The target is a bacterial protein of the vicinal oxygen chelate (VOC) family. The site is an exposed β-strand and its neighbouring loops, where an 83-residue minibinder pairs its own first strand with the target's.

Target sequence: MSEPYKPDGFTRVTPFLTVAGAKNLLDFLTLVFDAEVIDRTEKPDGTLSYAALRIGDGNVELAEANERFGPMNSAVHIYVPDVDQTHKRAIENGGVQIHEPMEMDYGERGSAIRDPQGNHWYIATYRRA

Starting binder: NLKLKWTYQKVVRLEDGDKVTVIIGYEADEDADEDDVDPEQEVEAEVFINGEKAFNLVMTVGEFMNSRKLRKKIAKAVEEYRQ

Predicted structure:
């Protein structure tokens, strides 16, 4: 299948997070996961309607919930260079700990947090031989 | 009655790695659907290179919304700006 069917910089699958408080979630992802804004749409009153964010080699999309598309809680697994550092940043920026960073049986170090909008983030650093 | 201004921002990455931020405002009637944009409407885009305001550029909404067209237009405009 040809690459022209999707924009440059997107993988075939992108998490799409519909939340109440998308602007706050954008700030959280920026501060915690070093997300960078790709696209951003603001309503006339200044509220964030939509954003597409780059995190490493993948993207996440956000939308402000509305009457037609209500808020949802999602779960995302994310690999980061240093789960201990990222976990700490999450807690410092409004995240709630589900479990602390720990060594997992399958050879990586992982933690879990709930973001301020209620999504779960399973954060891991892969251990290379 | 009133026209309301939506703000759209897109980031274009150039081949040299530069981050170009392009911002437009789109005015629509207060009762217009959020999805009803006129692709032929001209807008004056503000263009930032690596966070610093560089220049303004006239384009259509259609050129802005189409990522491939936007990238080509921005790459050309930045090249000309730097000459």

At the start, binder Thr7, Gln9 and Val11 form backbone hydrogen bonds with target Glu42, Arg40 and Ile38, respectively. Binder Leu4, Trp6 and Tyr8 pack along the target's Thr41–Pro44 stretch, while Lys10 and Arg13 form salt bridges with target Asp39 and Glu36.

All structures and changes in binding are computed, not measured. Each trial mutates the best binder so far, called the reference, and is compared with it.

## Trial 1

Making K10I + V11W sharply lowers predicted binding. The variant cannot be placed reliably on the target. Ile10 lacks the charge that paired Lys10 with target Asp39, and tryptophan may be too bulky where Val11 meets target Ile38; either could be responsible.

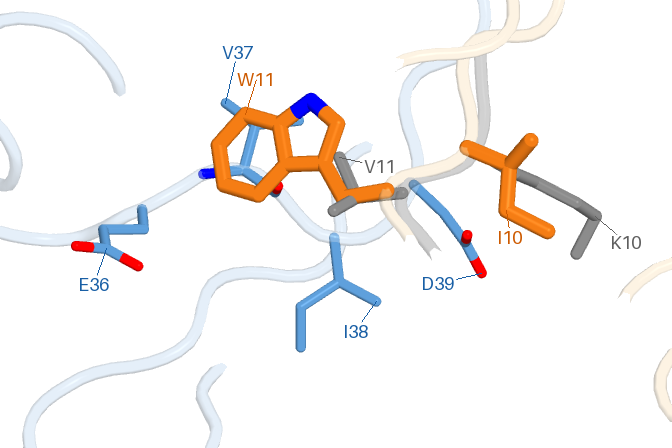
K10I + V11W, laid onto the earlier pose beside target Glu36–Asp39, with old side chains gray, new ones orange and target residues blue. Throughout, dashed lines are the polar contacts of just the one model drawn; the text follows the consensus of the predictions, so the two can differ.

## Trial 2

Adding E34M loosens the modelled grip. Binder Glu34, in a loop, only grazes target Ser49, and methionine makes no lasting contact. So small a difference does not explain the loss.

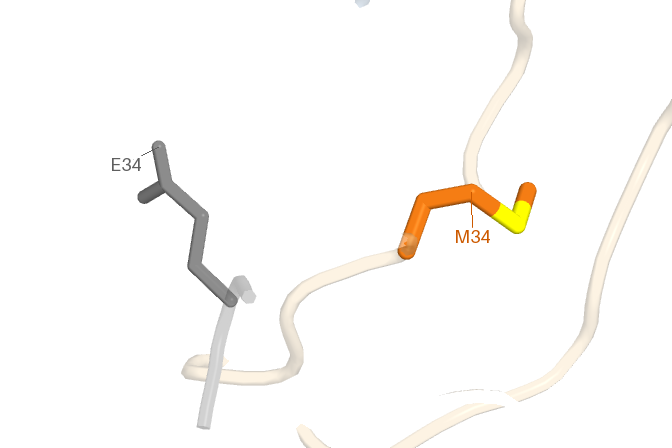
E34M, with the old binder laid onto the new pose and no target residue close enough to draw.

## Trial 3

The prediction for Q9E is favorable, and the variant becomes the reference. Glu9 keeps the backbone bond to target Arg40 and now packs against that residue, plausibly drawn by its opposite charge. Binder Arg68, in the second helix, also gains a hydrogen bond to the backbone of target Lys6.

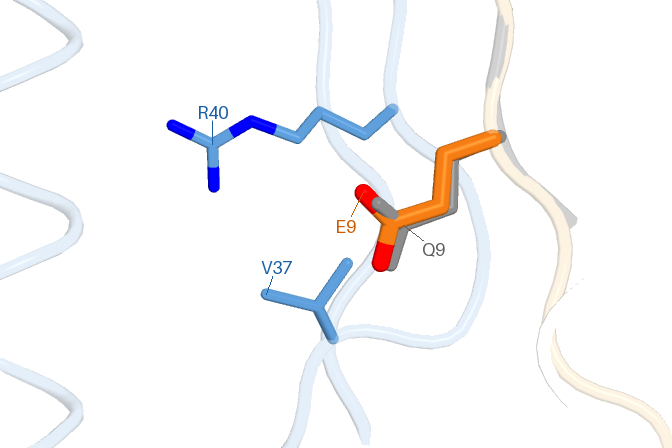
Q9E beside target Val37 and Arg40.

## Trial 4

With W6Y + E27Y in place, predicted binding is stronger, and both mutations are kept. Tyr6 packs on target Thr41 and Lys43 as tryptophan did, but no longer on Pro44. Position 27, in the binder's second strand, has no steady target contact before or after. The contacts neither explain the gain nor show which mutation supplies it.

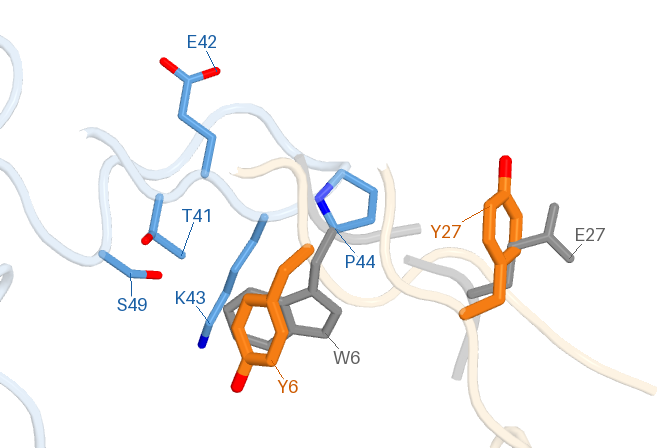
W6Y + E27Y, with target Thr41–Pro44 and Ser49.

## Trial 5

Introducing P39K + V58T leaves predicted binding about the same, and neither is kept. These binder positions, in a loop and the fourth strand, make no sustained target contact in either form. A salt bridge appears between binder Asp35 and target Arg68 without evident benefit.

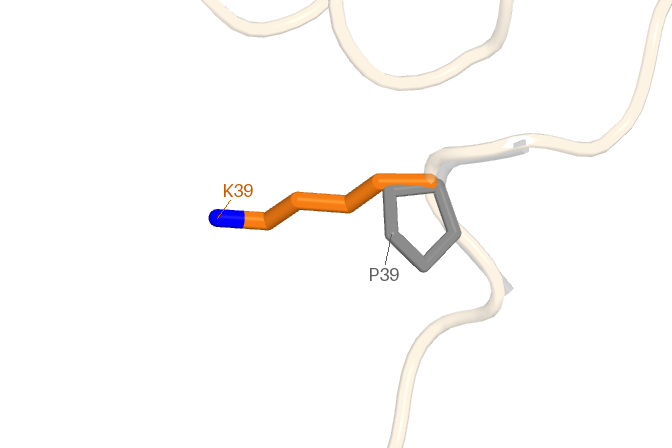
P39K, with no target residue near enough to draw.

## Trial 6

Grafting K53F onto the reference barely alters its modelled grip, so Lys53 stays. Neither side chain engages the target from this fourth-strand position. Binder Asp35 again pairs with target Arg68, to no apparent advantage.

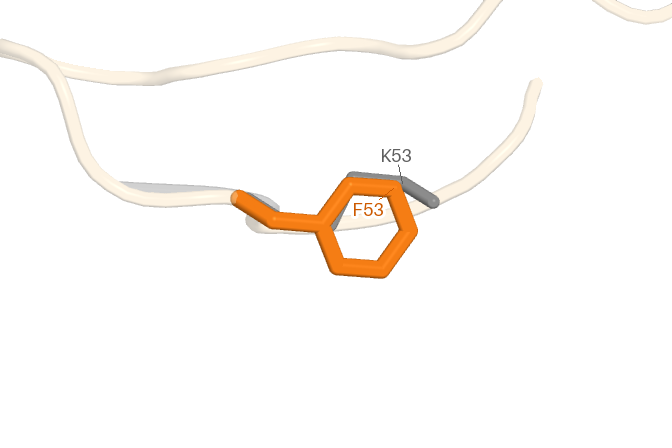
K53F, with no target residue within drawing range.

## Trial 7

The predicted result of L4F + R68M is much worse. Phe4 packs on target Pro44 as leucine did, but Met68 loses the hydrogen bond that arginine makes here to the backbone of target Glu3. Binder Tyr6 also shifts from target Thr41 and Lys43 to Pro44. Both the lost bond and the disturbed packing may contribute.

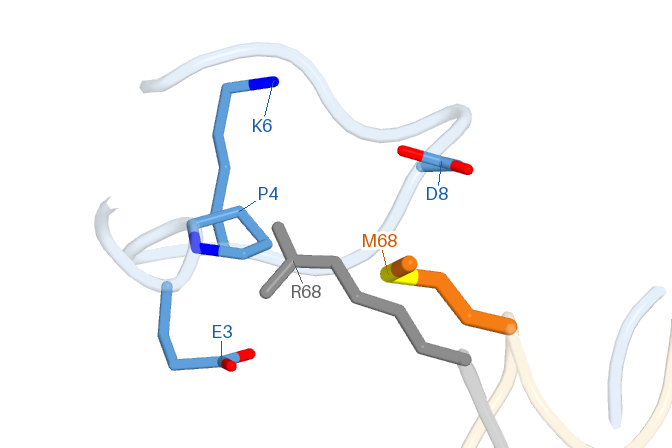
R68M near target Glu3, Pro4, Lys6 and Asp8.

## Trial 8

With E9R + R13E, expected binding is weaker than for the reference. Glu9 forms a salt bridge with target Arg40, whereas Arg9 keeps the backbone bond but brings like charges together. Glu13 gives up the bridge to target Glu36.

Binder Lys10 also loses target Asp39, and Val11 its packing on Ile38. New bridges from binder Lys19 to target Glu36 and binder Asp35 to target Arg68 evidently do not compensate.

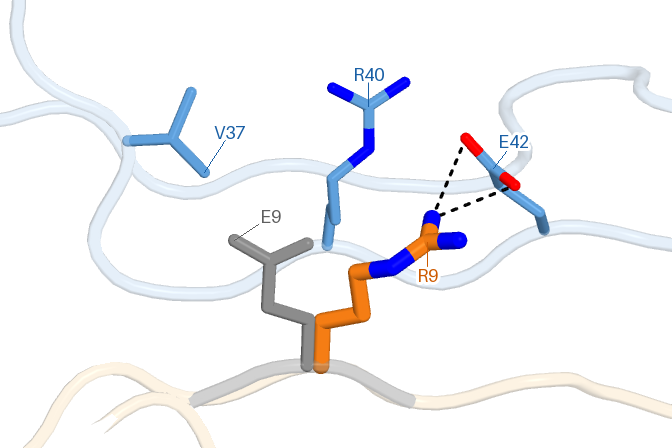
E9R beside target Val37, Arg40 and Glu42.

## Trial 9

Making Y6A + R68Y leaves predicted binding roughly level, and the reference stands. Ala6 gives up tyrosine's packing and only brushes target Thr41 and Glu42. Tyr68 trades the bond to target Glu3 for packing on Pro4, Pro7 and Asp8 and hydrogen bonds to the Lys6 and Asp8 backbones. A gain at one position may offset a loss at the other.

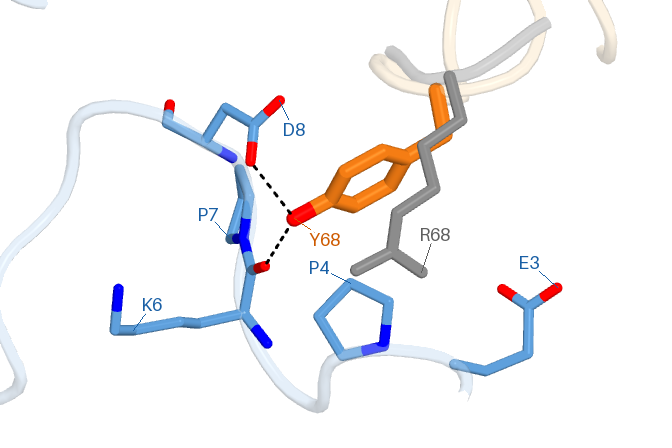
R68Y with target Glu3, Pro4 and Lys6–Asp8.

## Trial 10

Adding K5V + V11L tightens the modelled grip, giving a new reference. Position 5 skims target Glu42–Pro44 before and after. Leu11 retains valine's backbone bond and packing with target Ile38 and also reaches Glu36, which gains a salt bridge from binder Lys19. The longer side chain is a plausible cause, though neither mutation is tested alone.

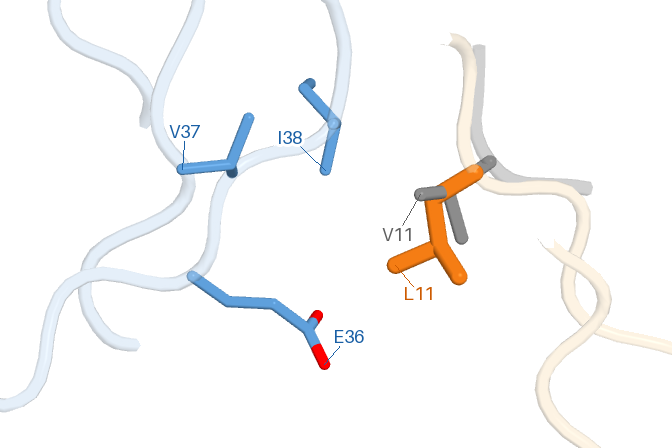
V11L beside target Glu36, Val37 and Ile38.

## Trial 11

The prediction for L11Q is unfavorable. Glutamine preserves both contacts with target Ile38 but loses the packing on Glu36, and binder Lys10 loses its bridge to target Asp39. A polar amide probably covers this patch less well than leucine's hydrocarbon tip.

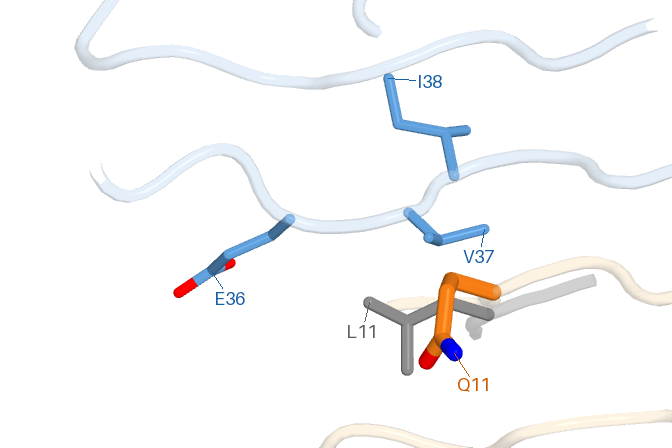
L11Q beside target Glu36, Val37 and Ile38.

## Trial 12

With V5S + R68E in place, predicted binding is weaker. Ser5 is as marginal at the interface as valine. Binder Arg68 forms a salt bridge with target Asp8 in the reference, whereas Glu68 has no steady contact. An acid likely suits this acidic loop poorly, although Ser5 may share the cost.

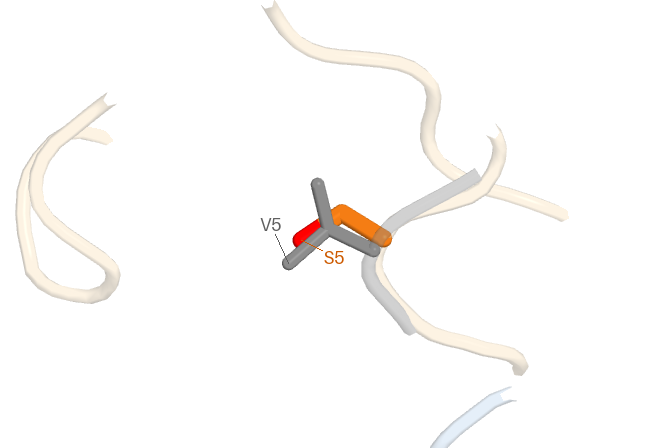
V5S, with no target residue close enough to draw.

## Trial 13

Making E9R alone lowers predicted binding. The backbone bond to target Arg40 survives and the residues still pack together, but their salt bridge gives way to neighbouring positive charges. Binder Lys10 again loses target Asp39. Together with Q9E, this supports a preference for negative charge at position 9.

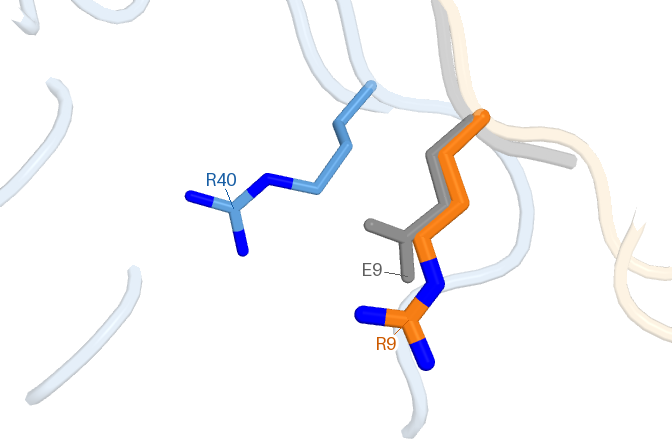
E9R beside target Arg40.

## Trial 14

Grafting L11I onto the reference loosens its modelled grip. Isoleucine keeps both contacts with target Ile38, but its packing does not extend to Glu36, and binder Lys19 loses its bridge there. Since the two side chains are isomers, shape appears to matter: isoleucine, like valine, branches close to the backbone.

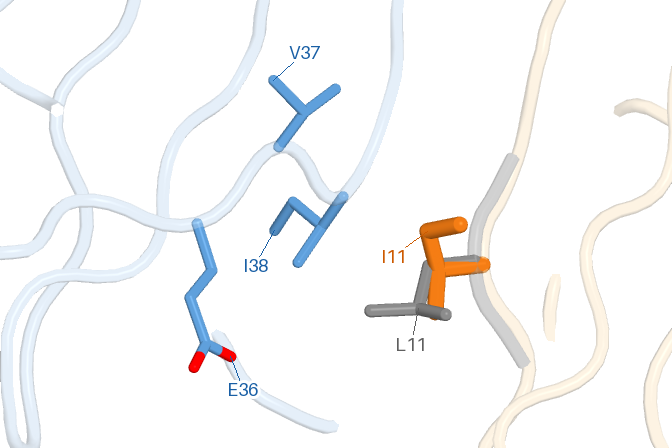
L11I beside target Glu36, Val37 and Ile38.

## Trial 15

The predicted result of Y8N + L11E is worse. Asn8 exchanges packing on target Thr41 for hydrogen bonds to Asp39, Thr41 and the Arg40 backbone. Glu11 retains the Ile38 contacts and bridges to target Arg54, but sits near the like-charged Glu36.

Binder Tyr6 loses its packing on target Lys43, and Glu9 and Lys19 lose their salt bridges. The new polar contacts apparently fail to cover these losses.

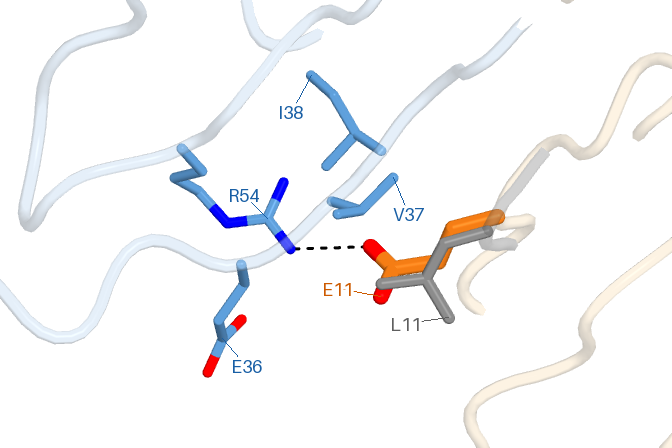
L11E with target Glu36–Ile38 and Arg54.

## Trial 16

With T7K + Q41S, expected binding is about that of the reference, which is retained. Lys7 keeps the backbone bond to target Glu42, which needs no particular side chain, and adds no salt bridge. Binder loop position 41 has no lasting target contact in either form.

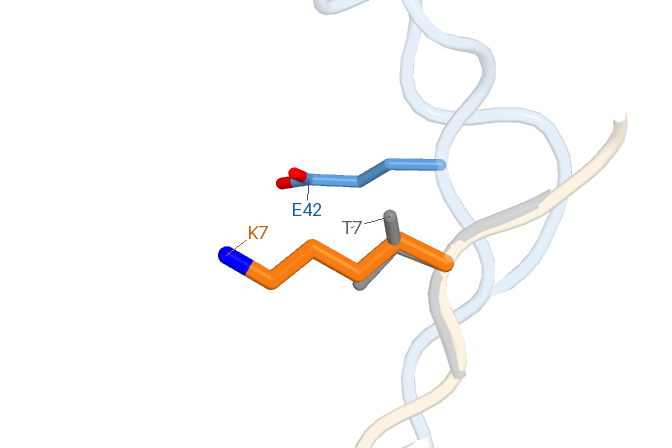
T7K beside target Glu42.

## Trial 17

Introducing K19I + E34R reduces predicted binding. Ile19, in the second strand, cannot maintain lysine's bridge to target Glu36. Where Glu34 only brushes target Lys43, Arg34 packs on Thr41 and Tyr50, and binder Arg68 gains a bond to the target's Lys6 backbone. The lost bridge may outweigh these additions, but E34M shows that replacing Glu34 can itself be costly.

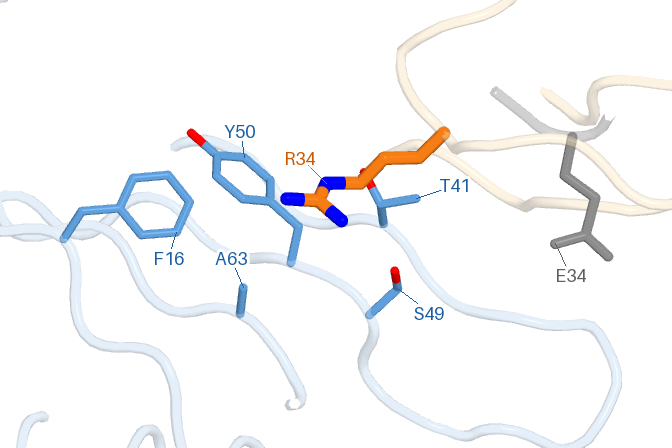
E34R, with the old binder laid onto the new pose, near target Thr41, Ser49 and Tyr50.

## Trial 18

Adding K10R + L11I greatly weakens the modelled grip. Arg10 packs and pairs with target Asp39 as lysine does. Ile11 again misses target Glu36 and binder Lys19 loses its bridge, while binder Asp35 gains one to target Arg68. The drop exceeds that for L11I alone, suggesting an added cost from Arg10 that the contacts do not explain.

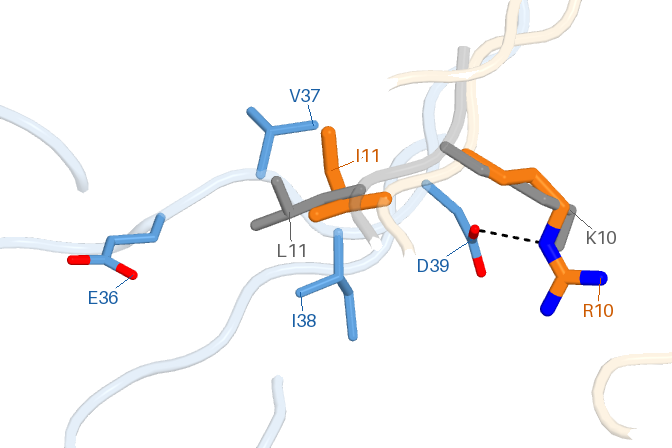
K10R + L11I beside target Glu36–Asp39.

## Final design and site preferences

The best design is the trial 10 variant, carrying K5V + W6Y + Q9E + V11L + E27Y. It is predicted to bind far better than the starting binder, with a confidently modelled interface.

Final binder: NLKLVYTYEKLVRLEDGDKVTVIIGYYADEDADEDDVDPEQEVEAEVFINGEKAFNLVMTVGEFMNSRKLRKKIAKAVEEYRQ

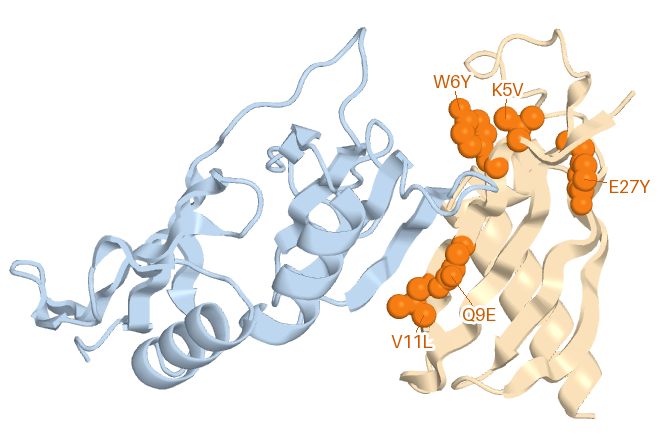
The final complex, with the target pale blue, the binder pale orange and side chains that differ from the start as orange spheres.

The predictions favor a binder strand that pairs through positions 7, 9 and 11 with the backbone of target Glu42, Arg40 and Ile38. Its charges should complement the target's: glutamate at 9 for Arg40, lysine at 10 for Asp39, and Arg13 and Lys19 for Glu36. Leucine, spanning target Ile38 and Glu36, is the favored residue at 11.

Binder Leu4, Tyr6 and Tyr8 supply packing on target Pro44, Lys43 and Thr41, though their individual worth is not isolated. At binder position 68, the models favor a side chain that engages the target's N-terminal loop, such as arginine or possibly tyrosine.

The predictions argue against arginine at 9, isoleucine or glutamine at 11, and methionine at 34. Less certainly, because they come from paired mutations, they disfavor tryptophan or glutamate at 11, methionine or glutamate at 68, replacing Lys10, and removing the positive charges that face target Glu36.